Biochemist: The target is an LmbE family protein from the Parcubacteria group, possibly a single domain of it: MSDLVLSRGRALVVVAHPDDETIWMGGTILANPQTKWTIFSLCRADDKDRAPKFRKVCKFLEVRAIITDLDDEEKLNLRESLPEIRQRIRKVVGSARFDYVFTHGYNGEYGHPRHRGVSRVVREMVRSGEIKTKQLLNFSYEFDERRNLCRPKKADIFLKLSLALFKKKQKVINEVYGFRKSTFEFKTLTKMEYFRTIKQRV

The starting minibinder is: SDDDDEEDRLERNFDALDDVEINGGDQAAINAARRLFRQYSQLRDAGAAMSAADRQRFEELRAELNAYFRQMGIEEIPDR

Predicted starting complex, target first:
Amino acid sequence: MSDLVLSRGRALVVVAHPDDETIWMGGTILANPQTKWTIFSLCRADDKDRAPKFRKVCKFLEVRAIITDLDDEEKLNLRESLPEIRQRIRKVVGSARFDYVFTHGYNGEYGHPRHRGVSRVVREMVRSGEIKTKQLLNFSYEFDERRNLCRPKKADIFLKLSLALFKKKQKVINEVYGFRKSTFEFKTLTKMEYFRTIKQRV
Amino acid sequence: SDDDDEEDRLERNFDALDDVEINGGDQAAINAARRLFRQYSQLRDAGAAMSAADRQRFEELRAELNAYFRQMGIEEIPDR
């Protein structure tokens, strides 16, 4: 395993929900202000509570925020959601080139169908060349059924958060997104952020 | 290529379960297979630290999971 080292390049974070960027990689974003970040949430543009909080978080982080209205109410099944995900990503990325793209693991961390759908579509679009990037990285977590929380799944790349960075991540989730400390979103936060590099085959 | 190759195979197995769901497969069987897959993955991550009982359970999980994979036409997980 090796420490995650980011250059000054351009990074795109593609997630299903506002908060995912912070829960799974908030420390990595905070630790790399030299990287030009764009955070893209597929769901919740129409959520009058969550969308303003997402924009506030991105403003505090000094990163570009993009959010769309992909269905998050189980109206679309996995099959139906895939073309909707692809269409939204294509419109956002256009012909842009990235040094890094980050997205959900294939397991969706705790199995959420929108996490799994986003993971699959991003991976397919990178492999086809529709998303142009030097590296594709997935969050590396798994669900621990005994604790009902996600834990880091050991992988080839990681960042260990200082206490200060970890407390900042907690503050964003608790104080800006407004998740109480008893919630999954807060309790699942970890001091280690693991990533798996995905082979592009292109 | 050892650990990376195995993780690539596990990714393909998980994607194949999603393909079965996309194509209208038996949701109860899919959910059971996903639960077994998660348990298998967790024990695999323990590696050499597995007790004899955990190693036996690991092989039982692989066999059970592969039974679902055979029913669904998914690539089976080999020994090791």

Structural biologist: All the structures and effects we discuss are computed predictions, and none has been confirmed by experiment.

Biochemist: The first round is R38D. Binder Arg38, in helix 2, lies against target Phe143 and forms a salt bridge with Glu145. How does the variant compare with the parent sequence, our best design so far?

Structural biologist: It is predicted to bind far more weakly, and has no reliable bound arrangement. Aspartate probably lacks the reach for Phe143 and repels Glu145. We keep arginine.

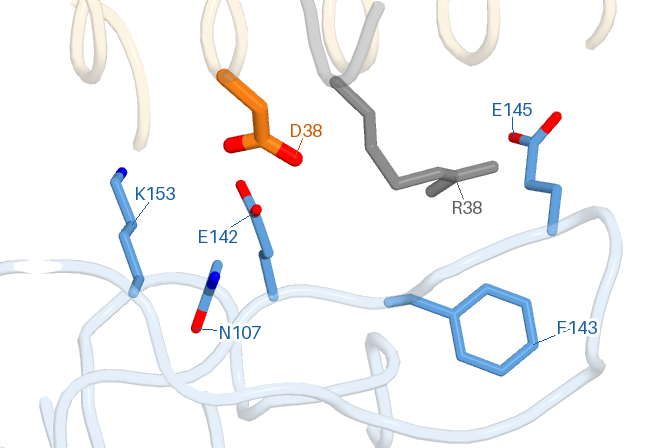
R38D near target Phe143 and Glu145, with the old side chain gray, the new one orange and target residues blue. Here and below, any dashes link polar atoms that lie close in one sampled model; only those that persist from model to model count as bonds in the text.

Biochemist: Binder Asp18, in helix 1, touches target Leu78 and pairs with Arg116. Is D18N beneficial, detrimental or neutral?

Structural biologist: Detrimental, by prediction, and its placement on the target is uncertain. Asparagine presumably gives up the salt bridge without offering more nonpolar surface in return. Asp18 stays.

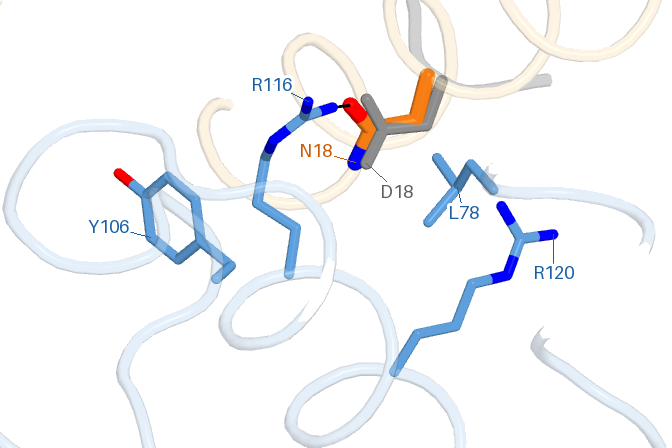
D18N near target Leu78, Arg116 and Arg120.

Biochemist: E21D/R38W changes binder Glu21, a helix 1 partner of target Arg116, and Arg38, which contacts Phe143 and Glu145. Would you anticipate weaker binding?

Structural biologist: Yes, weaker binding is predicted, so neither replacement is kept. Asp21 only grazes target Leu78 and Arg116, while Trp38 rests against Asn107, Tyr110, Glu142 and Phe143. The new packing apparently cannot make up for two lost salt bridges, though we cannot divide the cost between the replacements.

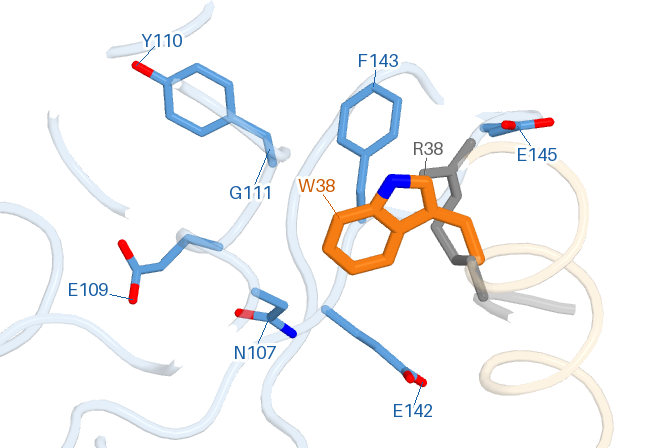
R38W among target Asn107, Tyr110, Glu142 and Phe143.

Biochemist: Binder Arg34, in helix 2, sits near another positive charge, target Arg116. How does R34Y compare with the parent sequence?

Structural biologist: It is expected to bind more weakly, and is dropped. Tyr34 packs against Arg116 and hydrogen-bonds to it, but binder Arg38 loses its packing against target Glu145. A local gain may come at a price elsewhere along the helix.

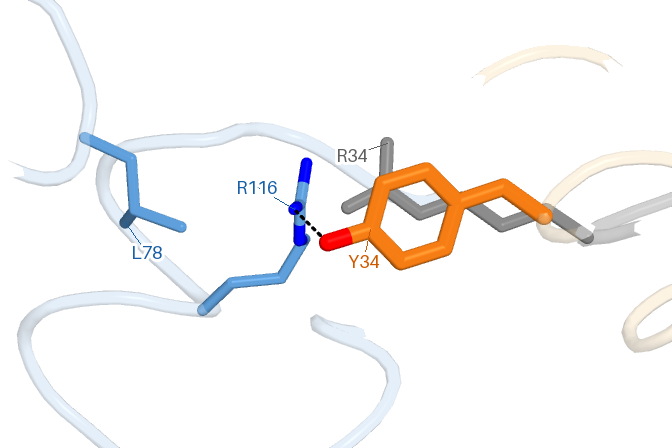
R34Y near target Leu78 and Arg116.

Biochemist: E21K reverses the charge of binder Glu21, which pairs with target Arg116. Which label fits?

Structural biologist: Strongly detrimental in the prediction, with no dependable model of the complex. Lysine would face target Arg116 with Arg79 nearby, so repulsion probably takes the place of attraction. Glutamate remains.

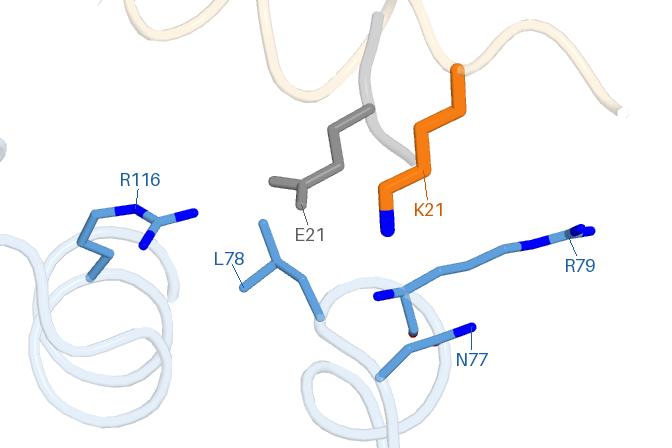
E21K overlaid on the parent's bound position, near target Arg79 and Arg116.

Biochemist: D18F puts an aromatic ring where binder Asp18 meets target Leu78 and Arg116. Should we expect it to bind less well?

Structural biologist: No, much tighter binding is predicted, and this becomes the parent sequence. Phe18 nestles against target Leu78, Leu82, Arg116, Gly117 and Arg120. Binder Glu21 gains contact with Leu78 and Ile22 with Leu82, although Phe37 loses contact with Tyr106. Leucines and the hydrocarbon stems of arginines make a good setting for a ring, and covering them seems worth more than the salt bridge.

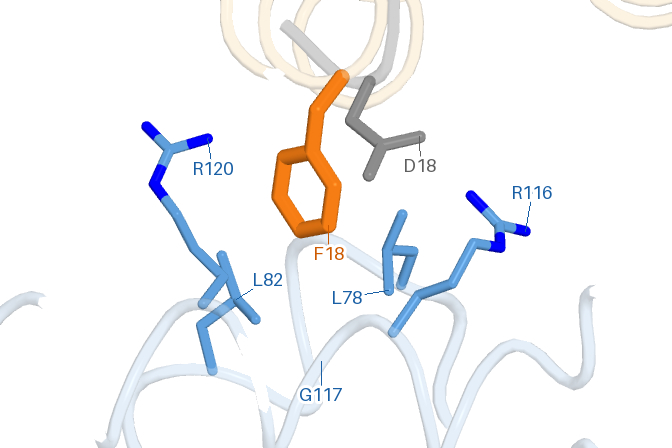
D18F among target Leu78, Leu82, Arg116, Gly117 and Arg120.

Biochemist: Binder Glu21 now touches target Leu78 as well as pairing with Arg116. How does E21D fare alone?

Structural biologist: Its predicted binding is far weaker, with no convincing placement, so Glu21 stays. Aspartate has the same charge but is one methylene shorter, which suggests that reach matters here too. It is also less favorable in a helix.

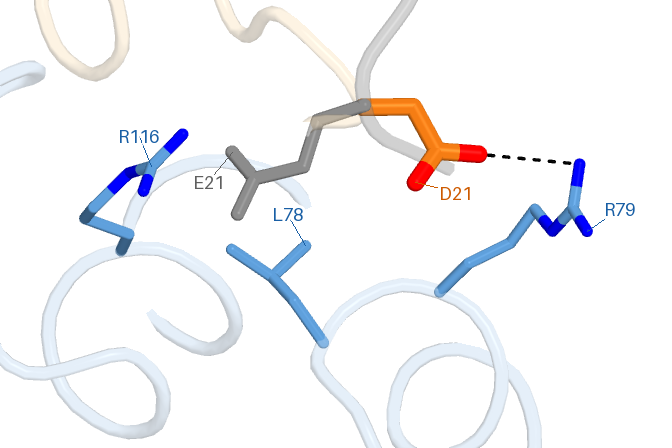
E21D near target Leu78, Arg79 and Arg116.

Biochemist: In helix 1, binder Phe14 lies against target Tyr106, Asn107 and Arg116, and Asp19 pairs with Arg120. How would you classify F14Y/D19Y?

Structural biologist: As strongly detrimental in the model, which leaves the bound arrangement unresolved. The added hydroxyl at position 14 may be hard to accommodate, and tyrosine at 19 cannot form the salt bridge. Either could be responsible, and both are discarded.

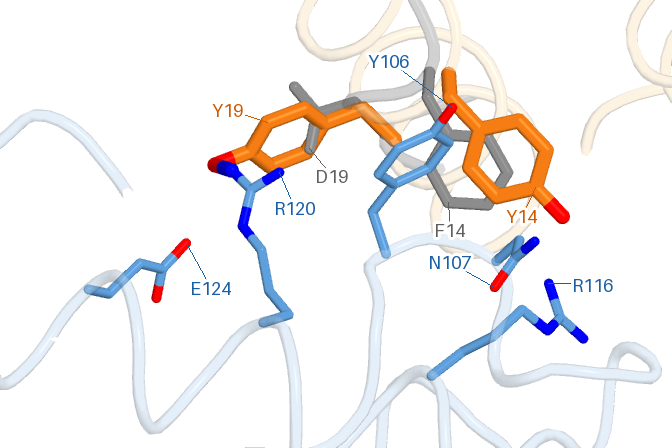
F14Y/D19Y near target Tyr106, Asn107, Arg116 and Arg120.

Biochemist: Binder Leu10, in helix 1, only brushes target Tyr106. Would you anticipate weaker binding from L10A?

Structural biologist: Yes, far weaker binding is predicted, without a trustworthy complex. So slight a contact does not explain that. Leucine might support the binder's own helix packing, and we retain it.

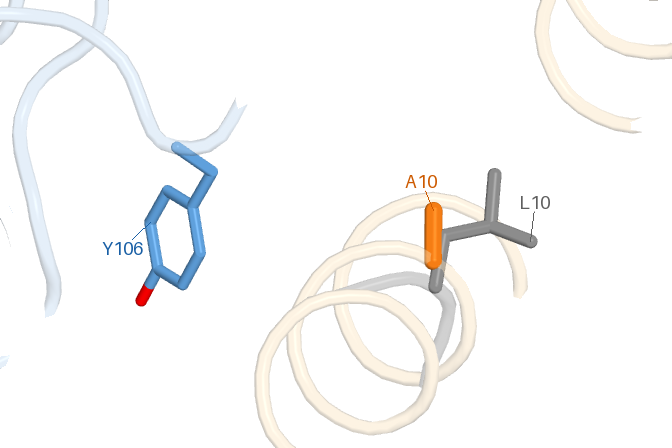
L10A near target Tyr106.

Biochemist: Binder Gln42, in helix 2, makes only glancing contact with target Glu142, Phe143 and Arg151 in the parent sequence. How does Q42N compare?

Structural biologist: It is predicted to bind more tightly, and is carried forward with D18F. Asn42 hydrogen-bonds to the backbone of target Phe143 and to Arg151. Binder Glu7 and Phe37 also gain packing against Tyr106, and Asp45 against Arg151. The shorter amide seems to suit the spacing to this target strand.

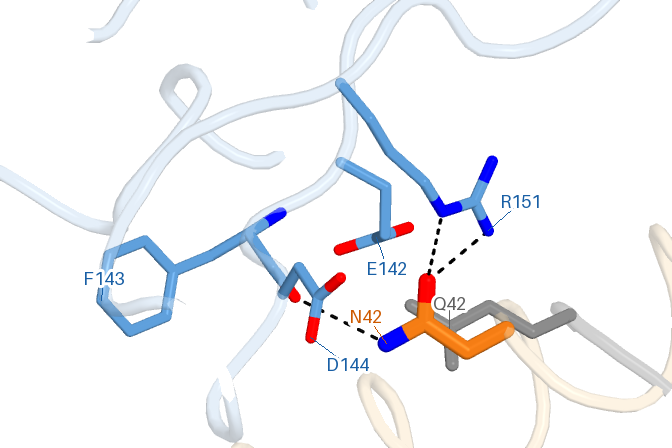
Q42N near target Glu142, Phe143 and Arg151.

Biochemist: Binder Glu7, in helix 1, hydrogen-bonds to target Tyr106, lies against it and Arg196, and pairs with Lys153. Arg35, in helix 2, scarcely reaches Glu145. What label does E7Q/R35Q get?

Structural biologist: Neutral, as computed, so the parent sequence stands. Gln7 keeps only the Arg196 contact, while Gln35 hydrogen-bonds to Glu145. Among other shifts, binder Asp45 picks up a salt bridge to target Lys153, and Glu11 loses one to Arg123. Gains and losses may simply cancel.

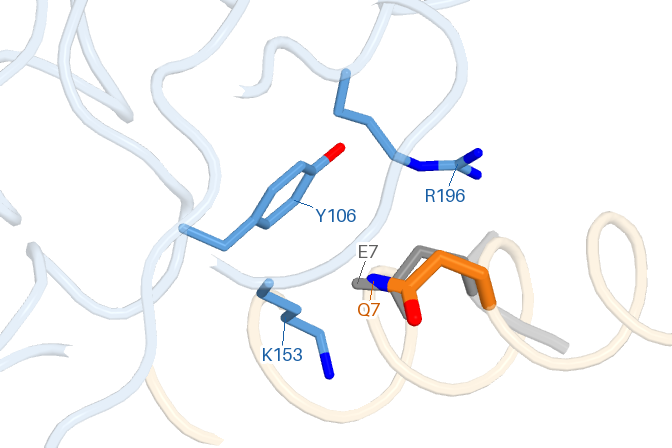
E7Q near target Tyr106, Lys153 and Arg196.

Biochemist: Binder Asp15, in helix 1, forms a salt bridge with target Arg123. Is D15R likely to bind less well?

Structural biologist: Yes, the prediction is much weaker, and aspartate stays. Arg15 puts a positive charge beside Arg123, probably turning attraction into repulsion. Farther away, binder Glu7 loses packing against target Tyr106, and Asp45 against Arg151.

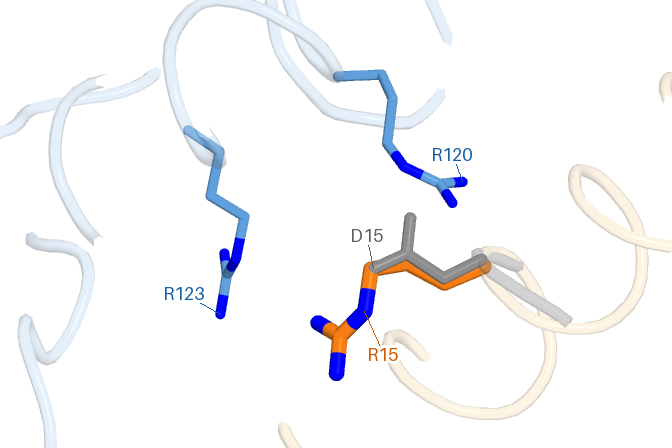
D15R near target Arg120 and Arg123.

Biochemist: L10G/R38L alters binder Leu10, at the edge of target Tyr106, and Arg38, against Phe143 and Glu145. How does it compare with the parent sequence?

Structural biologist: It is expected to bind far more weakly, with no clear position on the target. Glycine can destabilize a helix, and leucine cannot pair with Glu145. Both are plausible causes, and we keep neither replacement.

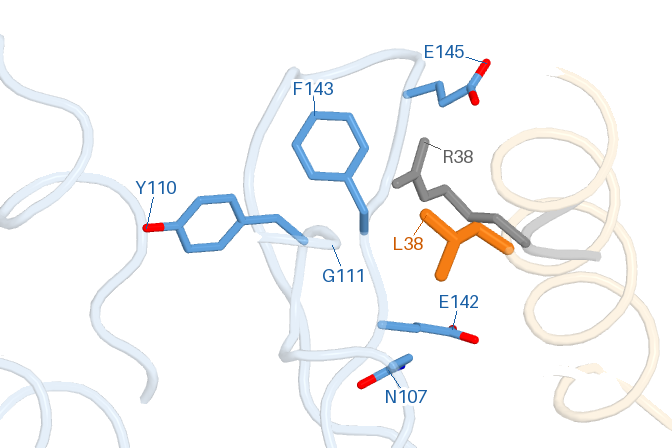
R38L near target Glu142, Phe143 and Glu145.

Biochemist: L10S/D15W changes the same lightly touching leucine and binder Asp15, the partner of target Arg123. Beneficial, detrimental or neutral?

Structural biologist: Strongly detrimental, by prediction, and no reliable complex emerges, so the pair is dropped. It removes both the leucine's bulk and the aspartate's charge. That fits the earlier single replacements at these positions, but does not reveal which loss matters more.

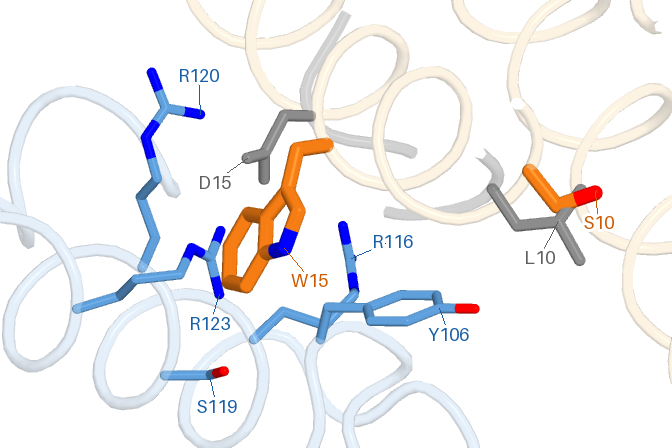
L10S/D15W overlaid on the parent's bound position, near target Tyr106, Arg120 and Arg123.

Biochemist: Binder Arg34 now lies against target Arg116 despite their like charges. Would you anticipate weaker binding with R34W?

Structural biologist: Yes, the modelled binding is weaker, and Arg34 remains. Trp34 still packs against Arg116, but binder Phe14 no longer does. As with tyrosine, a bulky ring here seems to disturb other contacts, outweighing any relief from repulsion.

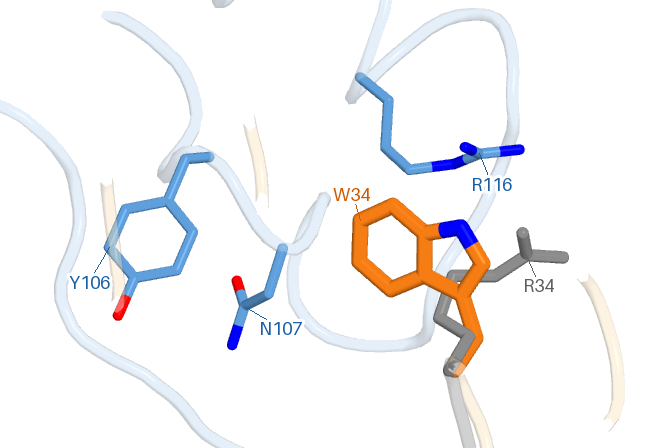
R34W near target Tyr106, Asn107 and Arg116.

Biochemist: Binder Asp45, in helix 2, touches target Arg151 and Lys153 and forms a salt bridge with Arg151. How does D45K compare?

Structural biologist: It is predicted to bind more weakly, so we leave it out. Lys45 makes only marginal contact with target Glu142, and binder Asn42 loses its hydrogen bond to Arg151. A positive side chain is probably unwelcome beside these basic residues.

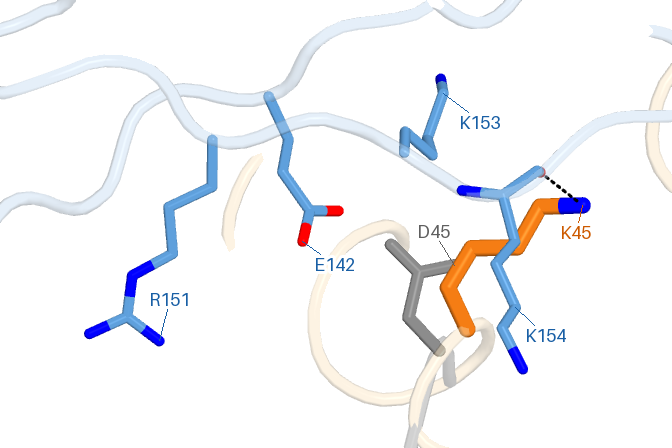
D45K near target Glu142, Arg151 and Lys153.

Biochemist: F14V/D45Q changes binder Phe14, against target Tyr106, Asn107 and Arg116, and Asp45, against Arg151 and Lys153. Which label applies?

Structural biologist: Beneficial, in the prediction, and both replacements are kept. Val14 touches only Tyr106, and Gln45 only Lys153. Binder Asp15 gains packing against Tyr106 and Glu11 against Arg196, while Glu7 loses its hold on Tyr106 and Glu11 its salt bridge to Arg123. The smaller valine may let helix 1 settle differently, and glutamine avoids lysine's positive charge. The contacts give no clear explanation, however, and neither replacement can be credited alone.

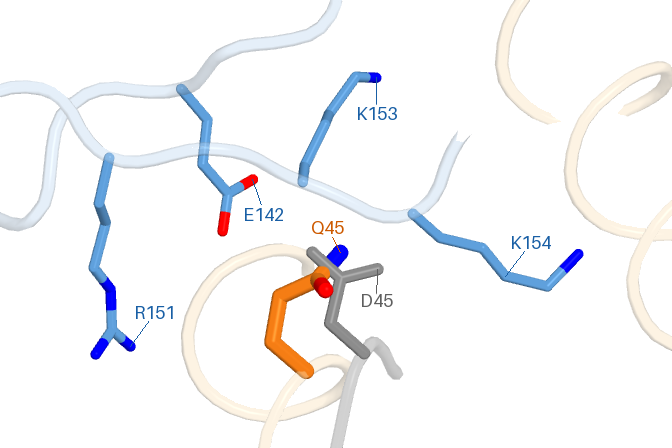
D45Q near target Glu142, Arg151 and Lys153.

Biochemist: Which design comes out best overall?

Structural biologist: The one carrying F14V/D18F/Q42N/D45Q, which has a confidently modelled interface and is predicted to bind far better than the starting design: SDDDDEEDRLERNVDALFDVEINGGDQAAINAARRLFRQYSNLRQAGAAMSAADRQRFEELRAELNAYFRQMGIEEIPDR

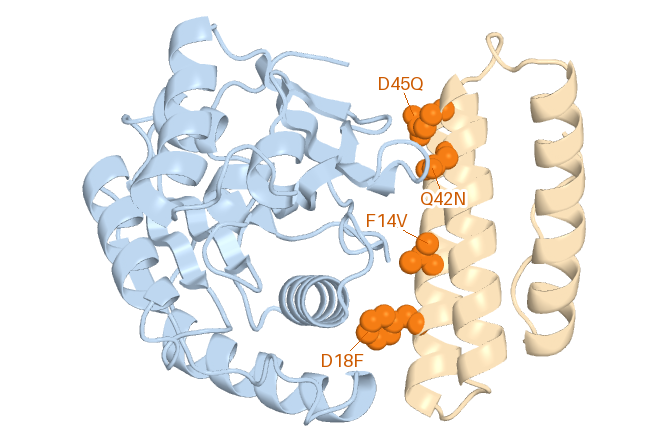
The final complex, with the target pale blue, the binder pale orange and the side chains that differ from the start as orange spheres.

Biochemist: What does this target want from a binder?

Structural biologist: The predictions favor a hydrophobic anchor with acidic neighbors on helix 1. Binder Phe18, the largest single gain, covers target Leu78, Leu82 and the adjoining Arg116 to Arg120 surface, with Ile22 alongside. Binder Glu21 needs both length and charge for Arg116, while Asp15 pairs with Arg120 and Arg123, and Asp19 with Arg120. Binder Glu7, Asp8 and Glu11 meet target Lys153 or Arg196, though glutamine at 7 is tolerated alongside R35Q.

On helix 2, they favor arginine at 38 for target Phe143 and Glu145, and a short amide at 42 for the Phe143 backbone. Valine at 14 and glutamine at 45 are supported only as a pair.

They disfavor positive charge at binder positions 15, 21 and 45, aspartate at 21 or 38, asparagine at 18, and large rings at 34. They also argue against shrinking Leu10, however little of the target it touches.